A tryptophan, one residue from the end of the chain, is the most distinctive feature of this site on the bacterial enzyme 3-keto-L-gulonate-6-phosphate decarboxylase (UlaD). The binder is a 121-residue nanobody.

Target sequence: MAKEFNGDVQIELTGYWTWEQAQQWRDAGIQQVVYHRSRDAQAAGVAWGEADITAIKRLSDMGFKVTVTGGLALEDLPLFKGIPIHVFIAGRSIRDAESPVEAARQFKRSIAQLWG

Starting nanobody: QLQLVESGGGLVQAGGSMRLSCAASGTIDDGVTGWHRQAPGKQRELVARIFDGDTDYDDSVKGRFTISRDNTKNTVYLQMNSLKVEDTAVYYCAALDFPVDDESMVLNDYWGQGTQVTVSS

Modelled complex:
Amino acid sequence: MAKEFNGDVQIELTGYWTWEQAQQWRDAGIQQVVYHRSRDAQAAGVAWGEADITAIKRLSDMGFKVTVTGGLALEDLPLFKGIPIHVFIAGRSIRDAESPVEAARQFKRSIAQLWG
Amino acid sequence: QLQLVESGGGLVQAGGSMRLSCAASGTIDDGVTGWHRQAPGKQRELVARIFDGDTDYDDSVKGRFTISRDNTKNTVYLQMNSLKVEDTAVYYCAALDFPVDDESMVLNDYWGQGTQVTVSS
């Protein structure tokens, strides 16, 4: 699904897609993708794994600005160290926390330590 | 666009001291700022960083280097004491700004052009 952000189009990677499609998007000038761990994977207890990290790194190496979302918890952030991630979306980990302000602060501190 | 300008580098004898300055063209209060260095033939490495008053240092410079921040001048400093020949490198000021917008954290990365520090024996 394509969305506009600051005049740029981004592709949400929900459902089936192929590396050939991703290359076609780059060739067409698409600069941004959103990588999801699906709600089905989250419900089945399928954690962020090496396959996810490898795919995200490959998308970044192709020149995409990569947004990461889909049940992202504070303890997941170290998995992405060294990848130039554009945006982290931590939705429920912040919104549903006992203190959303403190949860956001903890995410900021972790990002500062890992990418700073 | 945030711009970072380093100053204060140069030649110094081993055992000596030097202070680097990094002036930012705008506010850096919400981000992490710090110093990296790159010696000839090596990868760029973190030296020191400061975020919300908390500091972090590479083990090789602990006790010798001090990072500090003057928010009234939008300036970050690196005080380098007891300098060693192995501290010779180009030193880069860096800032990572990550404003939170409705559960999103956008990572904006900024770098200065670098300043040479040469420590002679």

Residues are numbered sequentially along each chain, rather than by an antibody convention, and the target's tryptophan is W115. At the start, the nanobody's CDR3 runs along the target strand around F88, while CDR2 lies against the helix bearing R109 and A112. Every structure and change in binding described here is a computational prediction, unconfirmed by measurement.

## Design 1: M105L

Binder M105, in CDR3, makes a backbone hydrogen bond with target F88 and rests against target F107 and I111. How would you describe the impact of M105L on binding?

Result: Positive, by prediction, and the mutation joins the running best. Leucine keeps those contacts and adds target K108, while binder D52 gains a salt bridge with target R105. The less flexible leucine may fit this hydrophobic patch more snugly.

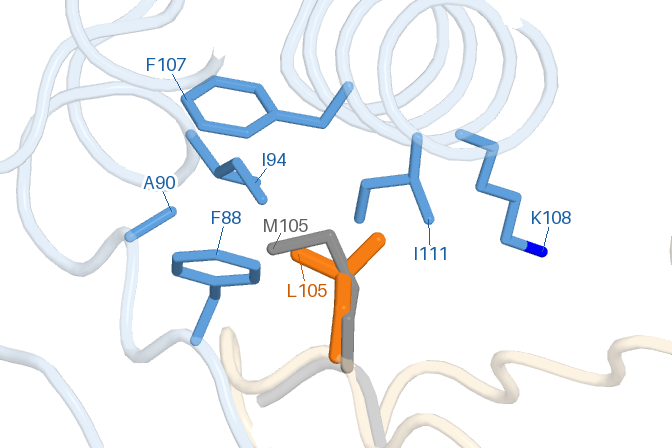
M105L is shown with the old side chain gray, the new one orange, and target residues including F88, F107, K108 and I111 blue. Only one of the repeated predictions is pictured each time, with dashes for its possible hydrogen bonds; only those that persist from model to model count as bonds in the text.

## Design 2: D30L

Binder D30, in CDR1, forms a salt bridge with target K108. Is the D30L variant an improvement over the running best?

Result: No, it is a predicted step backward, so D30 stays. Leucine finds no lasting partner on the target, and losing the charge pair probably explains the cost.

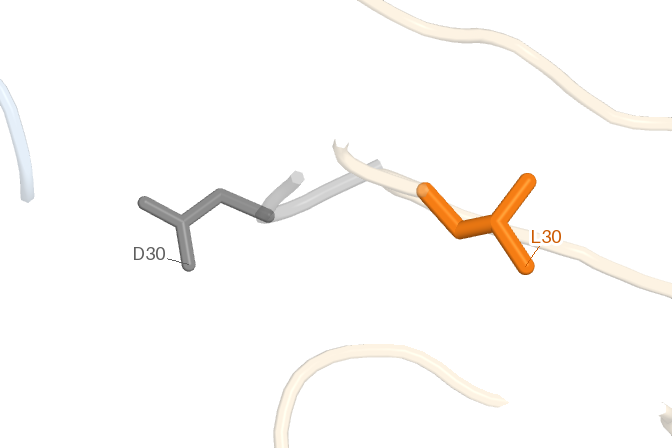
D30L is shown with the old binder laid onto the new pose and no target residue close enough to draw.

## Design 3: G31D

Binder G31, in CDR1, has no stable contact with the target. Would you estimate that G31D improves, impairs or maintains binding?

Result: It is predicted to improve binding greatly and is carried forward. Aspartate makes no stable contact either, but the interface shifts. Binder V32 and H36 now meet target W115, and binder L46 meets target G116. Meanwhile, binder R49 lets go of G116, and binder L107 leaves W115. Replacing a flexible glycine may reshape the loop, though no direct contact explains the gain.

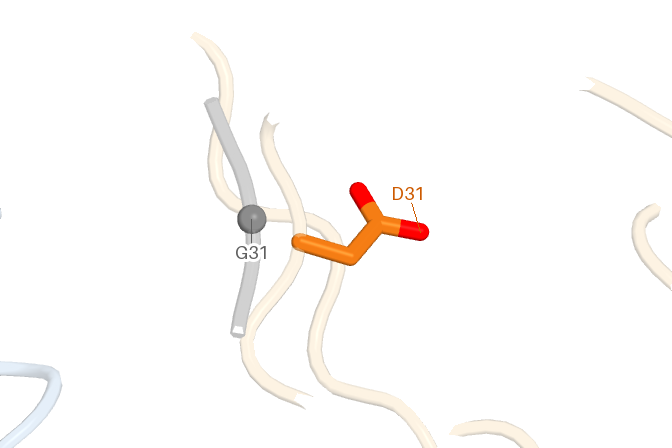
G31D is shown with no target residue near enough to appear.

## Design 4: G34F and L107F

Binder G34, in CDR1, grazes target W115. Binder L107, in CDR3, shares a backbone hydrogen bond with target H86 and leans on target F88 and I111. Is the variant with G34F and L107F worse at binding than the running best?

Result: Yes, it is predicted to be far worse, and neither mutation is kept. The nanobody cannot be placed reliably on the target. Either ring could crowd the interface, but this design cannot separate their effects.

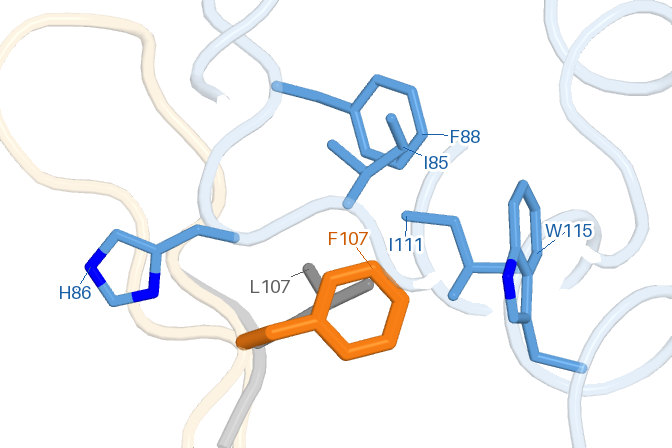
L107F is shown with target I85, H86, F88, I111 and W115.

## Design 5: L105I and L107P

Binder L105 and L107 make backbone hydrogen bonds with target F88 and H86, respectively, and both touch target I111. Is binding diminished in the variant with L105I and L107P?

Result: Yes, predicted binding is sharply diminished, and both leucines stay. No convincing complex emerges. Proline lacks the amide hydrogen used in strand pairing, making it a plausible cause, though isoleucine could contribute.

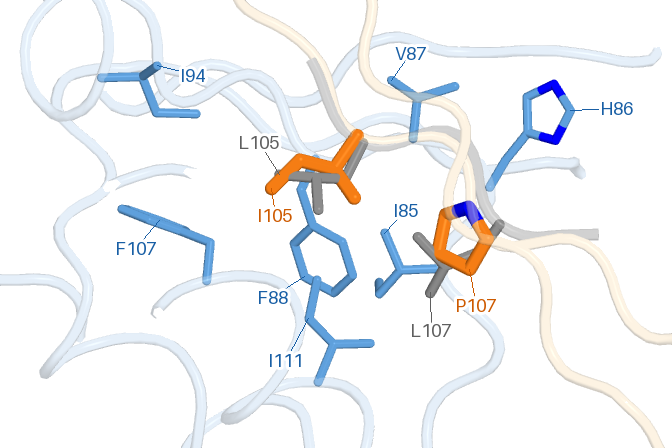
L105I and L107P are shown with target residues including H86, F88, F107 and I111.

## Design 6: V106Y

Binder V106 sits between those leucines and rests on target V87. How would you describe the impact of V106Y on binding?

Result: Strongly negative, by prediction, so valine stays. Tyrosine keeps V87 and reaches target F5. However, binder L46 and F98 lose target G116 and A112, respectively, and binder E103 loses a backbone hydrogen bond with target G91. Accommodating the larger ring may pull the nanobody out of position elsewhere.

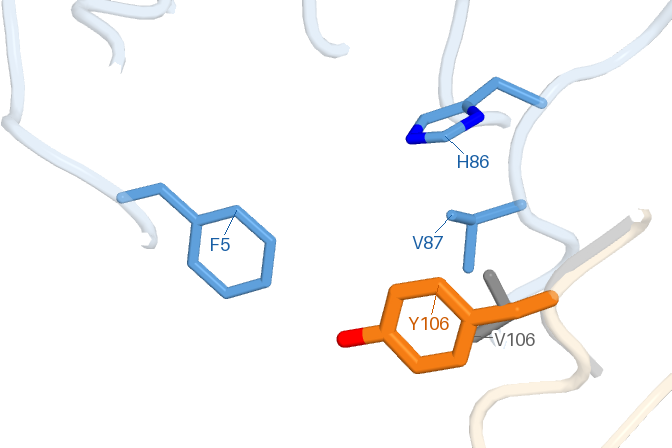
V106Y is shown with target F5, H86 and V87.

## Design 7: G53D and D56Y

Binder G53 and D56, both in CDR2, make no persistent target contacts. Is the variant with G53D and D56Y an improvement over the running best?

Result: Yes, it is a predicted improvement, and both mutations are carried forward. Binder D53 just brushes target R109, while binder Y56 has no regular partner. Moving negative charge toward the arginine may help, but the contacts explain little, and neither mutation can be credited alone.

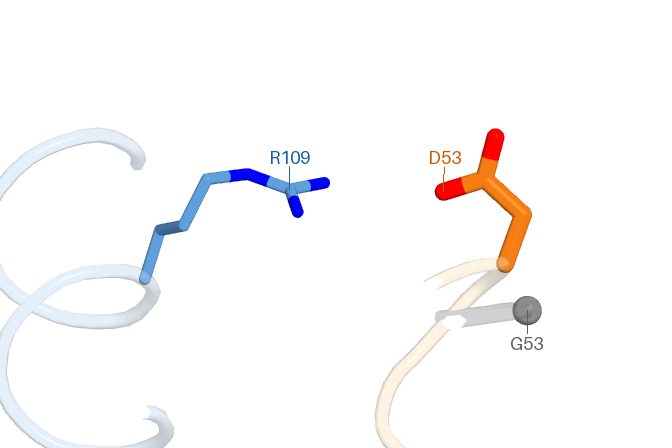
G53D is shown beside target R109.

## Design 8: D54E

Binder D54, in CDR2, only skims target R109 and Q113. Would you estimate that D54E improves, impairs or maintains binding?

Result: It is expected to maintain binding, and the running best is unchanged. The longer glutamate forms a salt bridge with R109. The cost of restraining the side chain and shedding its water may cancel the attraction.

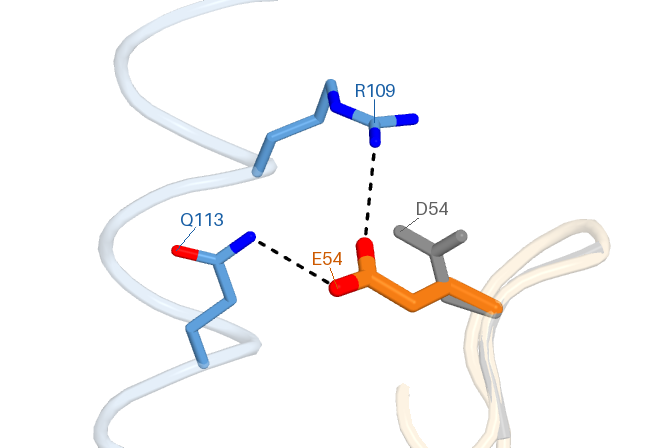
D54E is shown with target R109 and Q113.

## Design 9: D52E and D54E

In the binder's CDR2, D52 forms a salt bridge with target R109, while D54 lightly touches target R109 and Q113. Is the variant with D52E and D54E worse at binding than the running best?

Result: No, it is computed to be about equivalent, and it is not adopted. Binder E52, D53 and E54 all form salt bridges with R109, and E54 hydrogen-bonds to Q113. Additional acids around the same arginine seem to offer little.

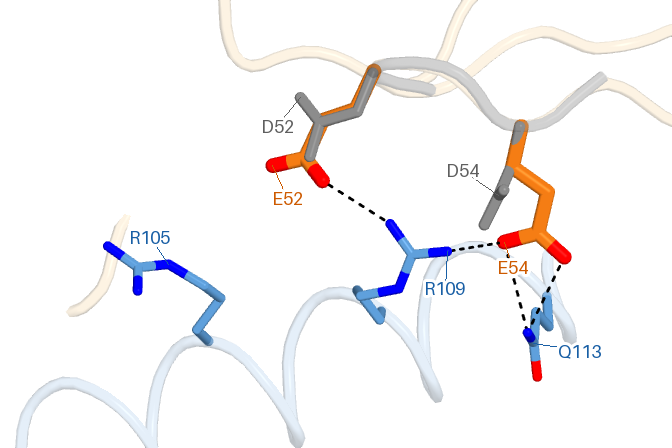
D52E and D54E are shown with target R105, R109 and Q113.

## Design 10: L107P

Binder L107 pairs its backbone with target H86 and sets its side chain against target F88 and I111. Is binding diminished in the L107P variant?

Result: Yes, modelled binding is greatly diminished, so leucine stays. No dependable binding arrangement is found. Proline alone is enough for a large loss, probably because it disrupts strand pairing and removes leucine's hydrophobic reach.

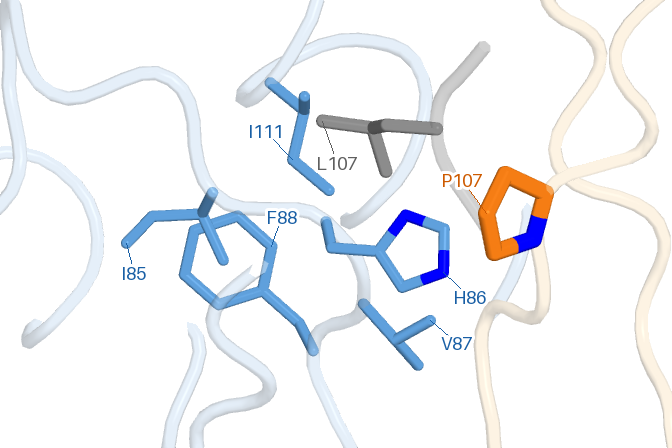
L107P is shown with target I85, H86, V87, F88 and I111.

## Design 11: S104K and L105T

In CDR3, binder S104 touches target I89. Binder L105 pairs with target F88 and nestles against target F107, K108 and I111. How would you describe the impact of S104K with L105T on binding?

Result: Very negative, by prediction, and both are dropped. The nanobody's placement becomes uncertain. Threonine may be too small and polar for the patch, and lysine adds positive charge near a basic surface, but their shares are unresolved.

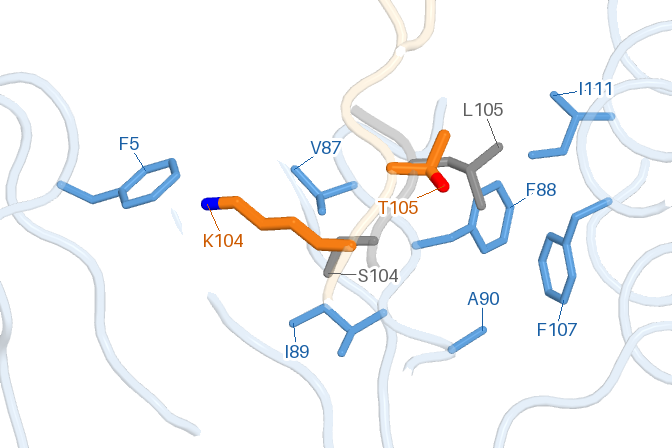
S104K and L105T are shown with target residues including F88, I89, F107 and I111.

## Design 12: D52E

Binder D52 pairs its charge with target R109. Is the variant with D52E alone an improvement over the running best?

Result: No, it is predicted to be on par, and aspartate stays. Glutamate forms its salt bridge with target R105 instead. Trading one arginine for another appears to be an even exchange.

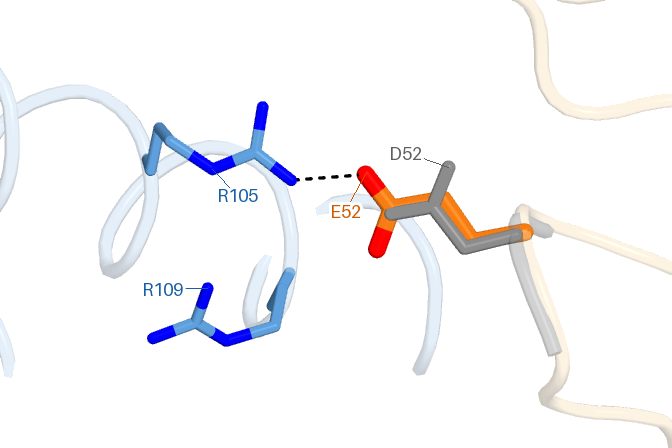
D52E is shown with target R105 and R109.

## Design 13: L105S

Binder L105 lies against target F107, K108 and I111, with its backbone bonded to target F88. Would you estimate that L105S improves, impairs or maintains binding?

Result: It is expected to impair binding severely and is set aside. The complex is too uncertain to assign contacts. Serine can still make backbone hydrogen bonds, so the loss suggests that this position needs the hydrophobic bulk that leucine and methionine supply.

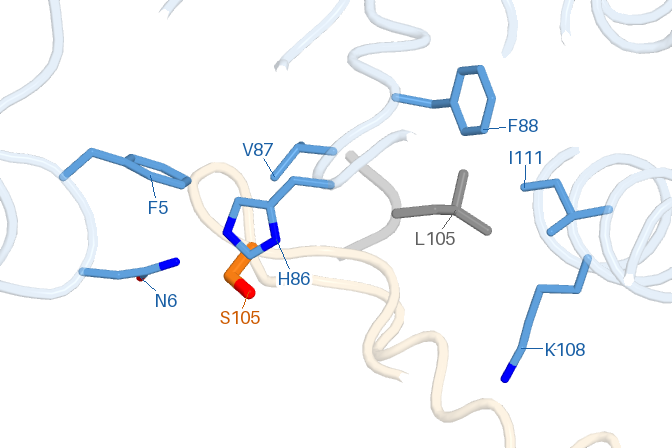
The L105S variant is laid onto the earlier design's pose, with target residues including F88, K108 and I111.

## Design 14: D54E and L107P

Binder D54 has marginal contact with target R109 and Q113, while binder L107 engages target H86, F88 and I111. Is the variant with D54E and L107P worse at binding than the running best?

Result: Yes, it is computed to be much worse and is discarded. It yields no trustworthy bound structure. Since D54E alone changes little and L107P alone is very costly, proline is the likely cause.

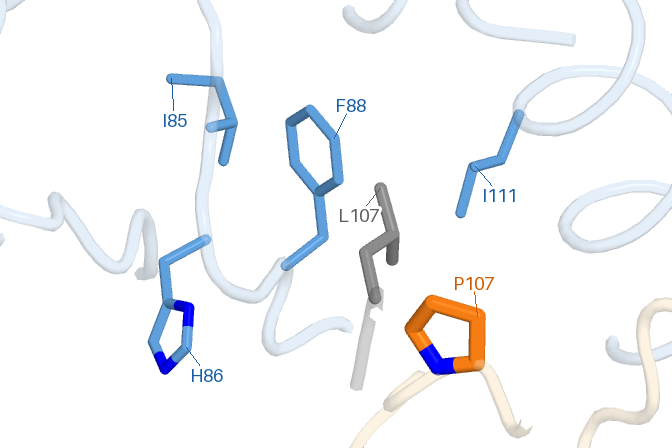
L107P is shown near target I85, H86, F88 and I111.

## Design 15: D52E and L107P

Binder D52 makes its salt bridge with target R109, and binder L107 meets target H86, F88 and I111. Is binding diminished in the variant with D52E and L107P?

Result: Yes, predicted binding falls steeply, and the running best stands. Again the nanobody has no well-defined position. An acid swap that is neutral alone apparently cannot offset the proline in CDR3.

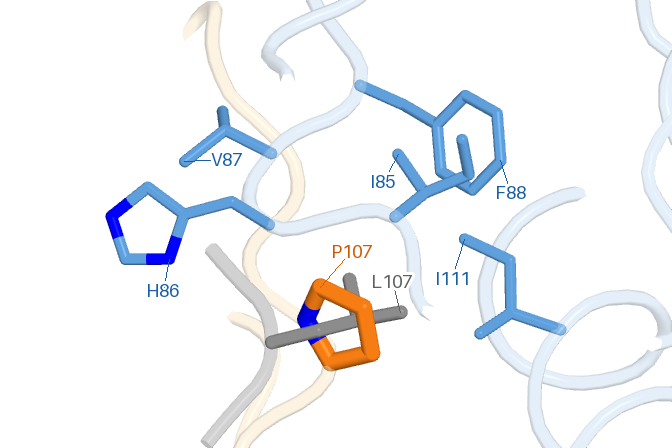
L107P appears alongside target I85, H86, V87, F88 and I111.

## Design 16: G34L

Binder G34 lies just within reach of target W115. How would you describe the impact of G34L on binding?

Result: Heavily negative, by prediction, so glycine stays. No reliable fit to the target emerges. Leucine probably takes up room that the tryptophan needs, which would also fit the outcome of the design containing G34F.

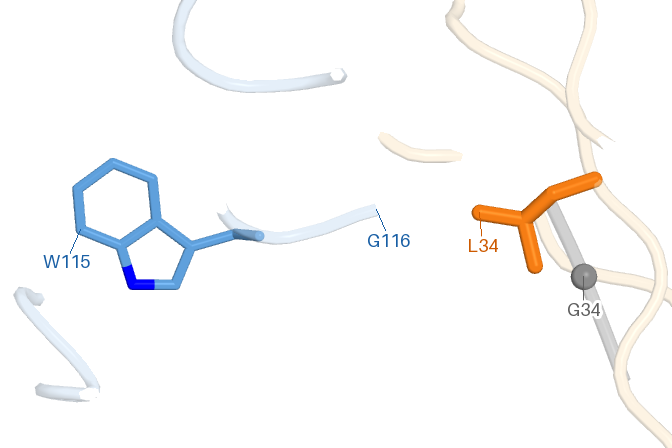
G34L is shown with target W115 and G116.

## Design 17: F51D

Binder F51, in CDR2, covers target A112. Is the F51D variant an improvement over the running best?

Result: No, it is a large predicted step backward, and phenylalanine stays. Aspartate's contacts cannot be assigned with confidence. Despite the basic residues nearby, this spot on the helix seems to need a nonpolar cover, and burying a charge against alanine would be costly.

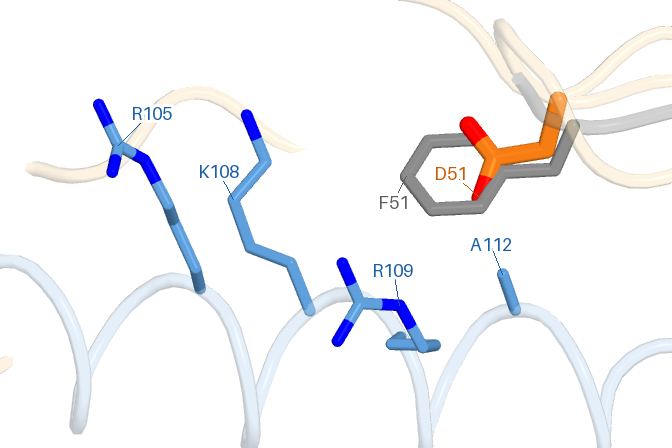
F51D is shown with target R105, K108, R109 and A112.

## What the predictions favor

The best design overall is design 7, which carries G31D, G53D, D56Y and M105L. It is predicted to bind far better than the starting nanobody, and its interface is modelled with confidence.

Final nanobody: QLQLVESGGGLVQAGGSMRLSCAASGTIDDDVTGWHRQAPGKQRELVARIFDDDTYYDDSVKGRFTISRDNTKNTVYLQMNSLKVEDTAVYYCAALDFPVDDESLVLNDYWGQGTQVTVSS

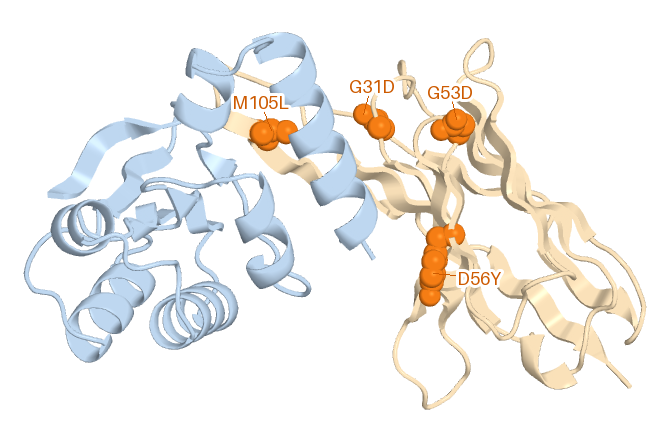
The whole final complex is shown with the target pale blue, the binder pale orange, and side chains that differ from the start as orange spheres.

The predictions favor a CDR3 that pairs with the edge of the target strand. Binder E103, L105 and L107 supply the backbone hydrogen bonds, and E103 adds a salt bridge with target R95. Leucine at binder positions 105 and 107 suits the hydrophobic patch of target F88, F107 and I111, with a compact valine between them. The substitutions to avoid here are a small polar residue at 105, tyrosine at 106 and proline at 107.

Target W115 appears to need room, with binder V32, H36, R49, A94, L96 and D109 around it and no bulky side chain replacing binder G34. Along the target helix, binder F51 and F98 provide nonpolar cover for target A112, and an acid in place of F51 is strongly disfavored.

At the binder's edges, the predictions favor aspartates at 30 and 31, and D53 together with Y56, although none makes a firm contact in the final complex. Either acid serves at binder positions 52 and 54, and extra salt bridges to target R109 bring no predicted gain.